# Changing a nanobody against a bacterial DUF3224 domain-containing protein

Target sequence: MIATGTFEVDLTPQEDEAAPAGRMVINKTYQGGLAGKGLGQMISKRTDNGVAVYFAIEEFEGTLKGRAGTFSLLHNGNMSAETQSLNISVLEGSASGDLAGLKGAMRIIQQDGKHSYELDFEL

Starting nanobody, numbered sequentially along the chain: QVQLVETGGGLVQPGGSLRLSCTASGFAIKLYYMNWVRQAPGKGLEWLSGIDWIEDVLYYADSVKGRFTISRDNAKNTLYLQMNSLQPDDTAVYFCAKDGDDGVYNIKSVEGLAYWGQGTQVTVSS

Folding the sequences together gives this model.
């Protein structure tokens, strides 16, 4: 099954002098097939040789095609001057409410500052 | 060596539009938090807009939101600022700037911007 829509996103740096890598809080508002909010934690690093990576755990609360619940998304983004990849998946076992047993993967499309998503999921 | 070169400034009438370009060399802009900043005559630095390397999240100062659009072309290593509905108060030197190499930066701020271009003058006057 496919859910589509848009989201607004804001990143807030965390002042954490003990942390060895950059940290941010993610705030998202989803519209469309997903309707609700995402709150995430992110860590990131760039290397001297031009590689960048980030990881996040995002907590969603709201509805998926009208079914109410919560679930977690795992993000793994990798980038260099030549390549990039982004994997976003539902953490199996994280879903609650009418979404219990949710599995899936999300793709993000960014165009002109507008963020769209496609969640390919099964219940 | 890191270099940032802004172009596209000039004289424009109120209500007009300009597109600024910032060509980067010595680094790939896709890996950094890239920003536009301006300095009006006799004023301090004002952060305007930024584009984050993480998911290309866009940020705008309230003073320019809805009128200015930041974008980048990673293949050309170039940052853009499309400025619409310009007013005399938009008269300033416009700079592009990038965060430092340590991956720690502040959002919506000039703090932590490590490399700057020389700027391009924008004048809005009838």

All structures and binding outcomes here are computed predictions, not measurements.

## Round 1: D99->W/D101->E/G103->Q/N106->M

In the binder's CDR3 loop, D99 forms a salt bridge with target R46, while D101, G103 and N106 only graze the target. The variant is predicted to bind more weakly, so the starting design remains the reference. It cannot be placed reliably on the target, but losing the charge pair is a plausible cause.

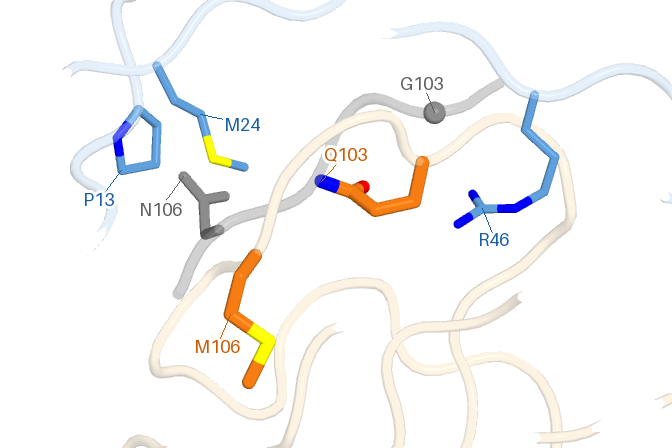
G103->Q and N106->M near target P13, M24 and R46, with old side chains gray, new ones orange and target residues blue. Throughout, dashed lines are the polar contacts of just the one model drawn; only those that persist from model to model count as bonds in the text.

## Round 2: Y32->D/E55->V/D56->S/L58->H

In CDR1, Y32 rests against target R46. In CDR2, E55 pairs with target K28 and hydrogen-bonds to target Y54, while D56 and L58 touch target Q110 and G113, respectively. Together the changes are expected to enhance affinity, and this becomes the reference.

D32 forms a salt bridge with target R46, S56 keeps the Q110 contact, and H58 also reaches target D112. V55 loses the glutamate's interactions but retains a backbone hydrogen bond to target H115. The new contacts may outweigh that loss, though no single change can be credited.

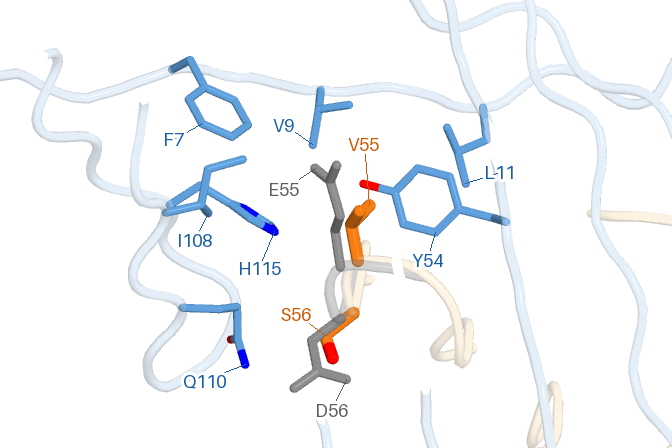
E55->V and D56->S with target L11, Y54, Q110 and H115.

## Round 3: L31->P/I54->M/Y105->Q

CDR1's L31 lies against target G50, M79 and S80, and CDR2's I54 against target L11, M24, M42 and Y54. CDR3's Y105 also touches M24. This variant comes out far behind in the prediction.

P31 keeps only target G50, and M54 loses target L11 and M24. A hydrogen bond from Q105 to target S44 apparently cannot repay the lost hydrophobic packing.

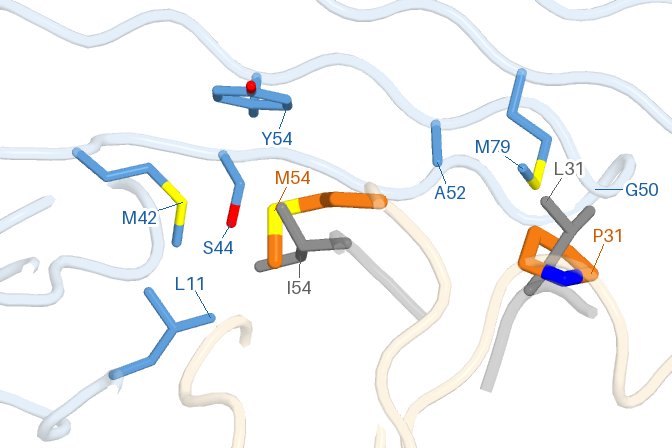
L31->P and I54->M with target L11, M42, G50, Y54 and M79.

## Round 4: K30->I/D101->E

K30 in CDR1 hydrogen-bonds to target Q84 and the backbone of S80 and T83; binder D101 brushes target R46. Predicted affinity is about the same, and the reference stays.

I30 rests on target Q84 and V55 gains contact with target Y54, perhaps offsetting the lost hydrogen bonds. E101 sits near the similarly charged target D48.

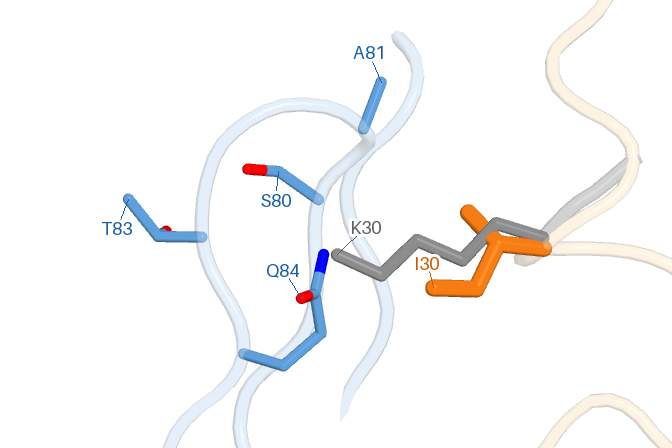
K30->I beside target S80, A81, T83 and Q84.

## Round 5: L31->F/I54->L/D101->E

L31 and I54 occupy the patches around target M79 and M42, while D101 makes little contact. The changes are expected to reduce affinity sharply. No dependable bound structure emerges. Since both packing residues remain hydrophobic, side-chain shape may matter at one or both sites.

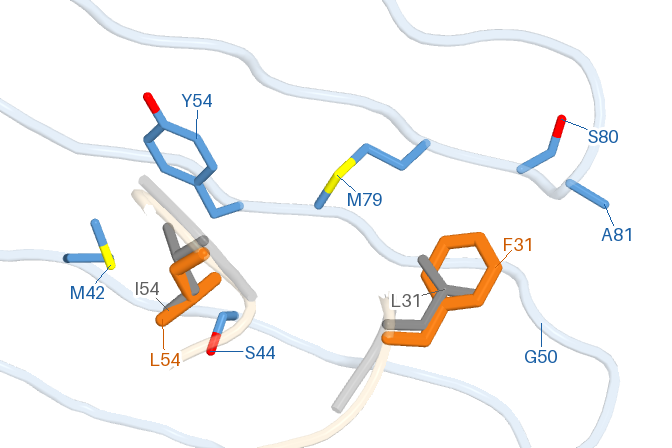
L31->F and I54->L with target M42, G50, Y54 and M79.

## Round 6: W53->Q/H58->E

In CDR2, W53 spans target S44, R46, A52 and M79, and H58 meets target D112 and G113. The variant is predicted to bind much more weakly, and its placement is uncertain. Glutamine probably cannot replace the broad tryptophan ring, and E58 may be repelled by target D112.

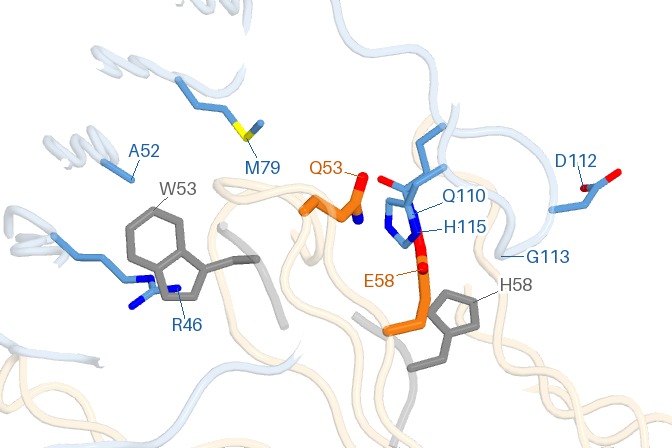
W53->Q and H58->E with target R46, A52, M79, D112 and G113.

## Round 7: K30->R/D32->Y

K30 donates hydrogen bonds around target Q84, and D32 pairs with target R46. The variant comes out ahead in the prediction and becomes the reference.

R30 keeps the Q84 bond and adds packing against target M79 and A81, while the restored Y32 lies against R46. Elsewhere, binder Y59 gains a hydrogen bond to target D10. Arginine's broader contact may help, and the salt bridge from position 32 appears dispensable.

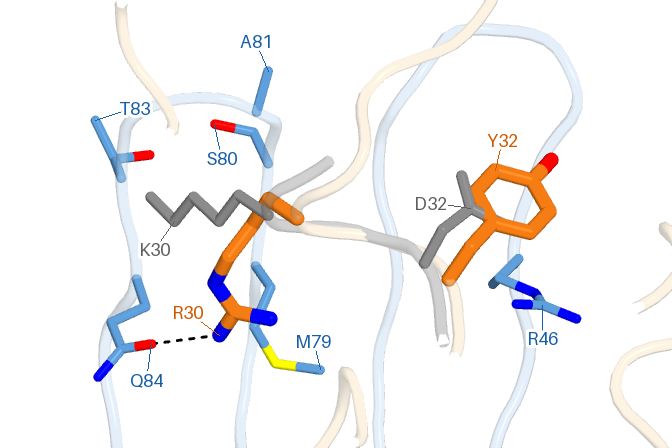
K30->R and D32->Y with target R46, M79, A81 and Q84.

## Round 8: Y59->S/D99->W/D102->W/G103->Y

CDR2's Y59 hydrogen-bonds to target D10 and the L11 backbone. In CDR3, D99 pairs with target R46, while D102 and G103 skim target A21. The combination is predicted to diminish binding greatly. Its contacts cannot be assigned reliably, but it removes polar anchors and may crowd the loop with large rings.

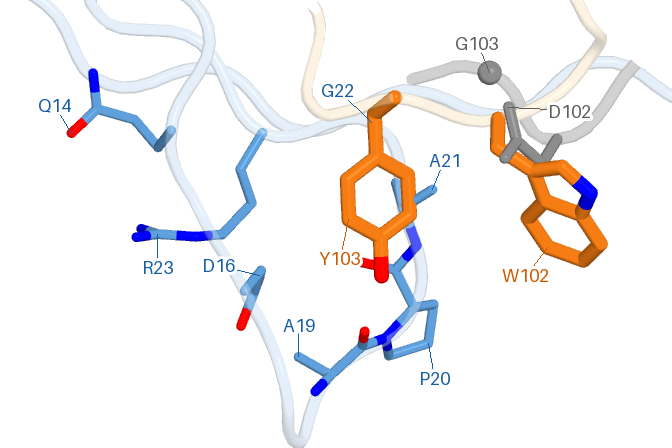
G103->Y and D102->W, laid onto the reference's pose, near target A19, P20, A21 and G22.

## Round 9: A28->I/R30->I/V55->S/I107->W

CDR1's A28 and R30 touch target A81, with R30 also engaging target M79 and Q84. V55 lies against target L11 and Y54, and CDR3's I107 against target P13. These changes are expected to reduce affinity substantially.

I28 keeps its contact and W107 adds target L11, but I30 hardly reaches the target and S55 retains only a backbone bond to target H115. Lost packing may be responsible, although isoleucine at 30 is tolerated in round 4, where it replaces lysine.

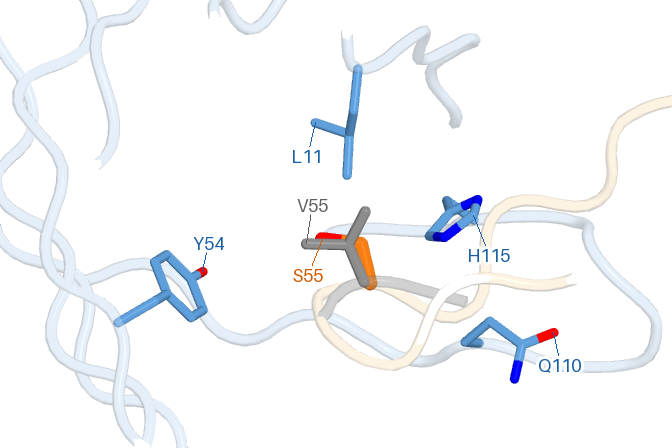
V55->S with target L11, Y54, Q110 and H115.

## Round 10: G103->Y/I107->K

G103 grazes target A21, G22 and R46, and I107 rests on target P13. In the prediction, this pair comes out behind.

Y103 gains packing with target A21 and a backbone bond to R46, and K107 forms a salt bridge with target E15. These gains do not explain the result. Packing lost at binder positions 107, 30 and 52 may count for more.

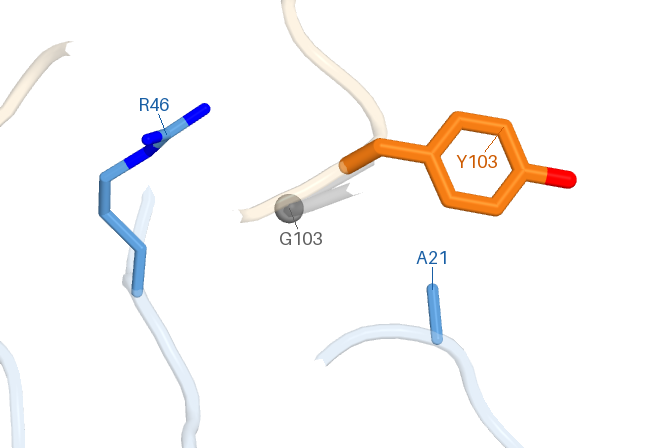
G103->Y beside target A21 and R46.

## Round 11: A28->G/D99->Y/D102->G

A28 touches target A81, D99 pairs with target R46, and D102 brushes target A21. The variant is predicted to bind far more weakly. None of the new residues holds a steady contact. The missing salt bridge is a likely cause, and the glycines may also loosen their loops.

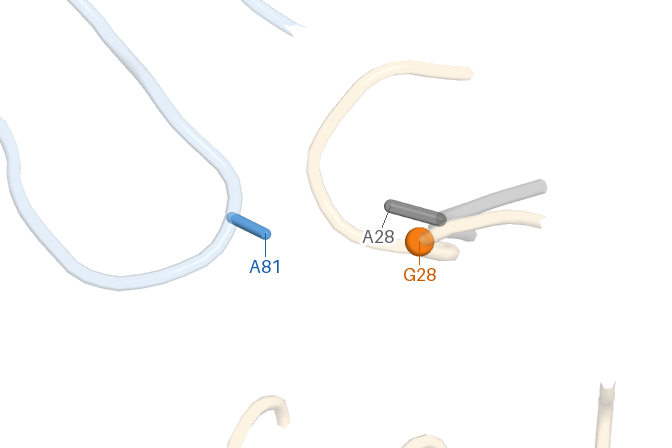
A28->G beside target A81.

## Round 12: G103->D/V104->D/Y105->F

In CDR3, G103 makes only glancing contacts, V104 touches target A21, and Y105 touches target M24. The prediction is roughly level, leaving the reference in place.

The new residues scarcely meet the target, and binder G100 loses its backbone bond to target R46. The contacts do not explain why these losses cost so little.

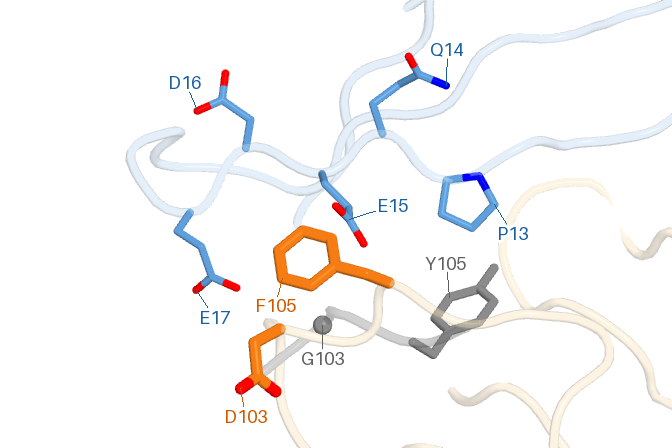
G103->D and Y105->F near target P13, Q14 and E15, with the old binder laid onto the new pose.

## Round 13: D99->N/G100->E/D101->L/Y105->F

Binder D99 and the G100 backbone hold target R46, D101 grazes it, and Y105 meets target M24. This set is predicted to diminish binding severely.

N99 has no stable contact, and the other new residues barely reach the target. Asparagine resembles aspartate in size but is neutral, which suggests that charge matters, though the accompanying changes could contribute.

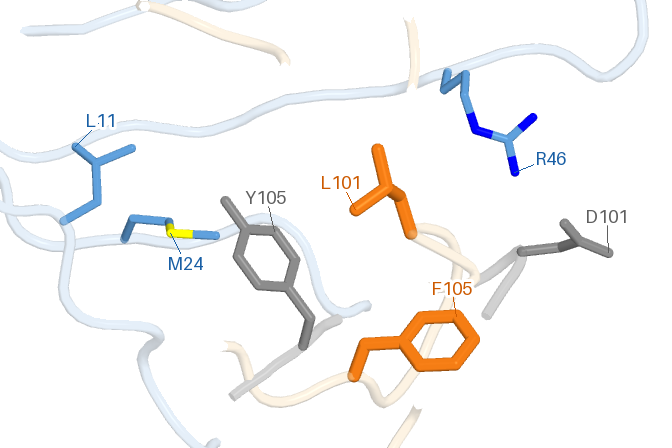
Y105->F and D101->L with target L11, M24 and R46.

## Round 14: D52->Y/V55->L/Y105->F

CDR2's D52 touches target L11, V55 lies against target L11 and Y54, and Y105 meets target M24. The variant is predicted to bind more tightly and becomes the reference.

Y52 covers target L11 and M24, while F105 shifts to target E15, P20 and A21. L55 keeps only the backbone bond to target H115. An aromatic ring plausibly suits the nonpolar L11 and M24 patch better than aspartate, but its effect is not isolated.

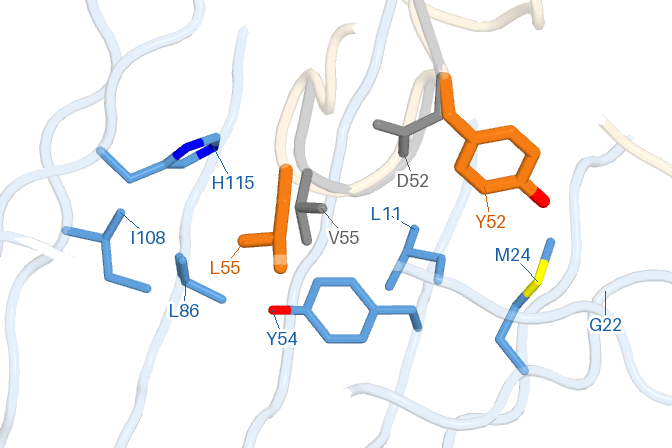
V55->L and D52->Y with target L11, M24, Y54 and H115.

## Round 15: S56->T/H58->S/D99->L/F105->V

S56 touches target Q110, H58 touches target G113, D99 pairs with target R46, and F105 lies against target E15, P20 and A21. The prediction puts this variant far behind.

T56 gains hydrogen bonds to target Q110 and H115, and V105 moves to target P13 and M24, but S58 and L99 disengage. Losing the hold of binder D99 and G100 on R46 probably outweighs the gains.

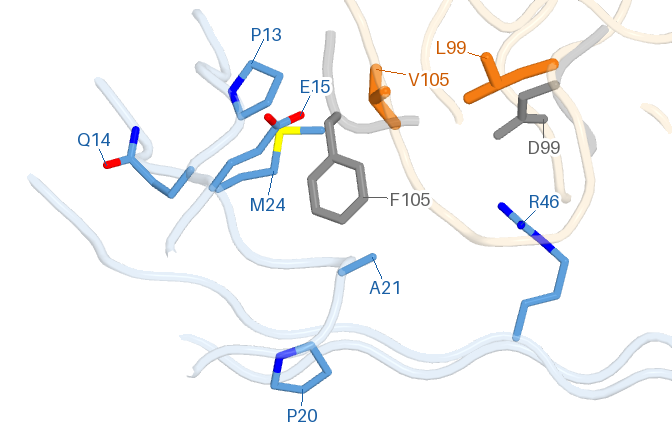
F105->V and D99->L with target P13, E15, P20, A21, M24 and R46.

## The resulting design

The best design is the reference from round 14, predicted to bind far more tightly than the start. It carries K30->R/D52->Y/E55->L/D56->S/L58->H/Y105->F, with position 32 back at tyrosine.

Final sequence: QVQLVETGGGLVQPGGSLRLSCTASGFAIRLYYMNWVRQAPGKGLEWLSGIYWILSVHYYADSVKGRFTISRDNAKNTLYLQMNSLQPDDTAVYFCAKDGDDGVFNIKSVEGLAYWGQGTQVTVSS

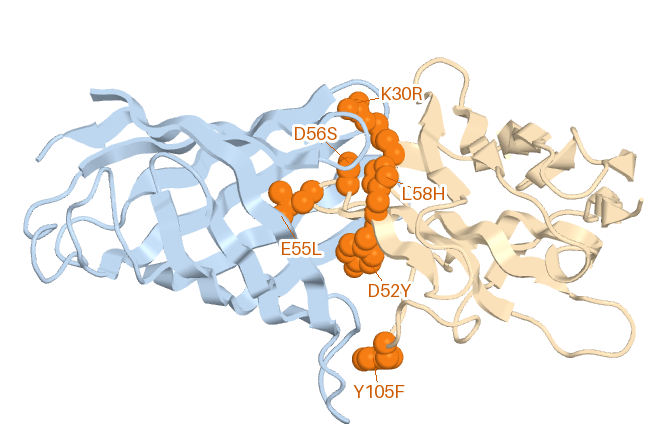
The final complex, with the target pale blue, the binder pale orange and side chains that differ from the start as orange spheres.

## What this target wants from a binder

The predictions most consistently favor aspartate at binder position 99, facing target R46. Every variant replacing it falls behind, although each carries other changes. Binder Y32 and W53 add aromatic packing around that arginine.

They also favor well-fitted hydrophobic side chains: binder L31 against target M79, I54 against target M42 and Y54, and Y52 over target L11 and M24. Arginine at 30 combines packing with hydrogen bonding, and binder Y59 and the unvaried K108 engage target D10. Valine or leucine at 55 appears in improved designs, so the original salt bridge there seems unnecessary.

The predictions disfavor reshaping binder positions 31 and 54 together, replacing W53 while making 58 acidic, and combinations that put large side chains at 103. New polar contacts seldom appear to compensate for lost packing or the lost pairing of binder D99 with target R46.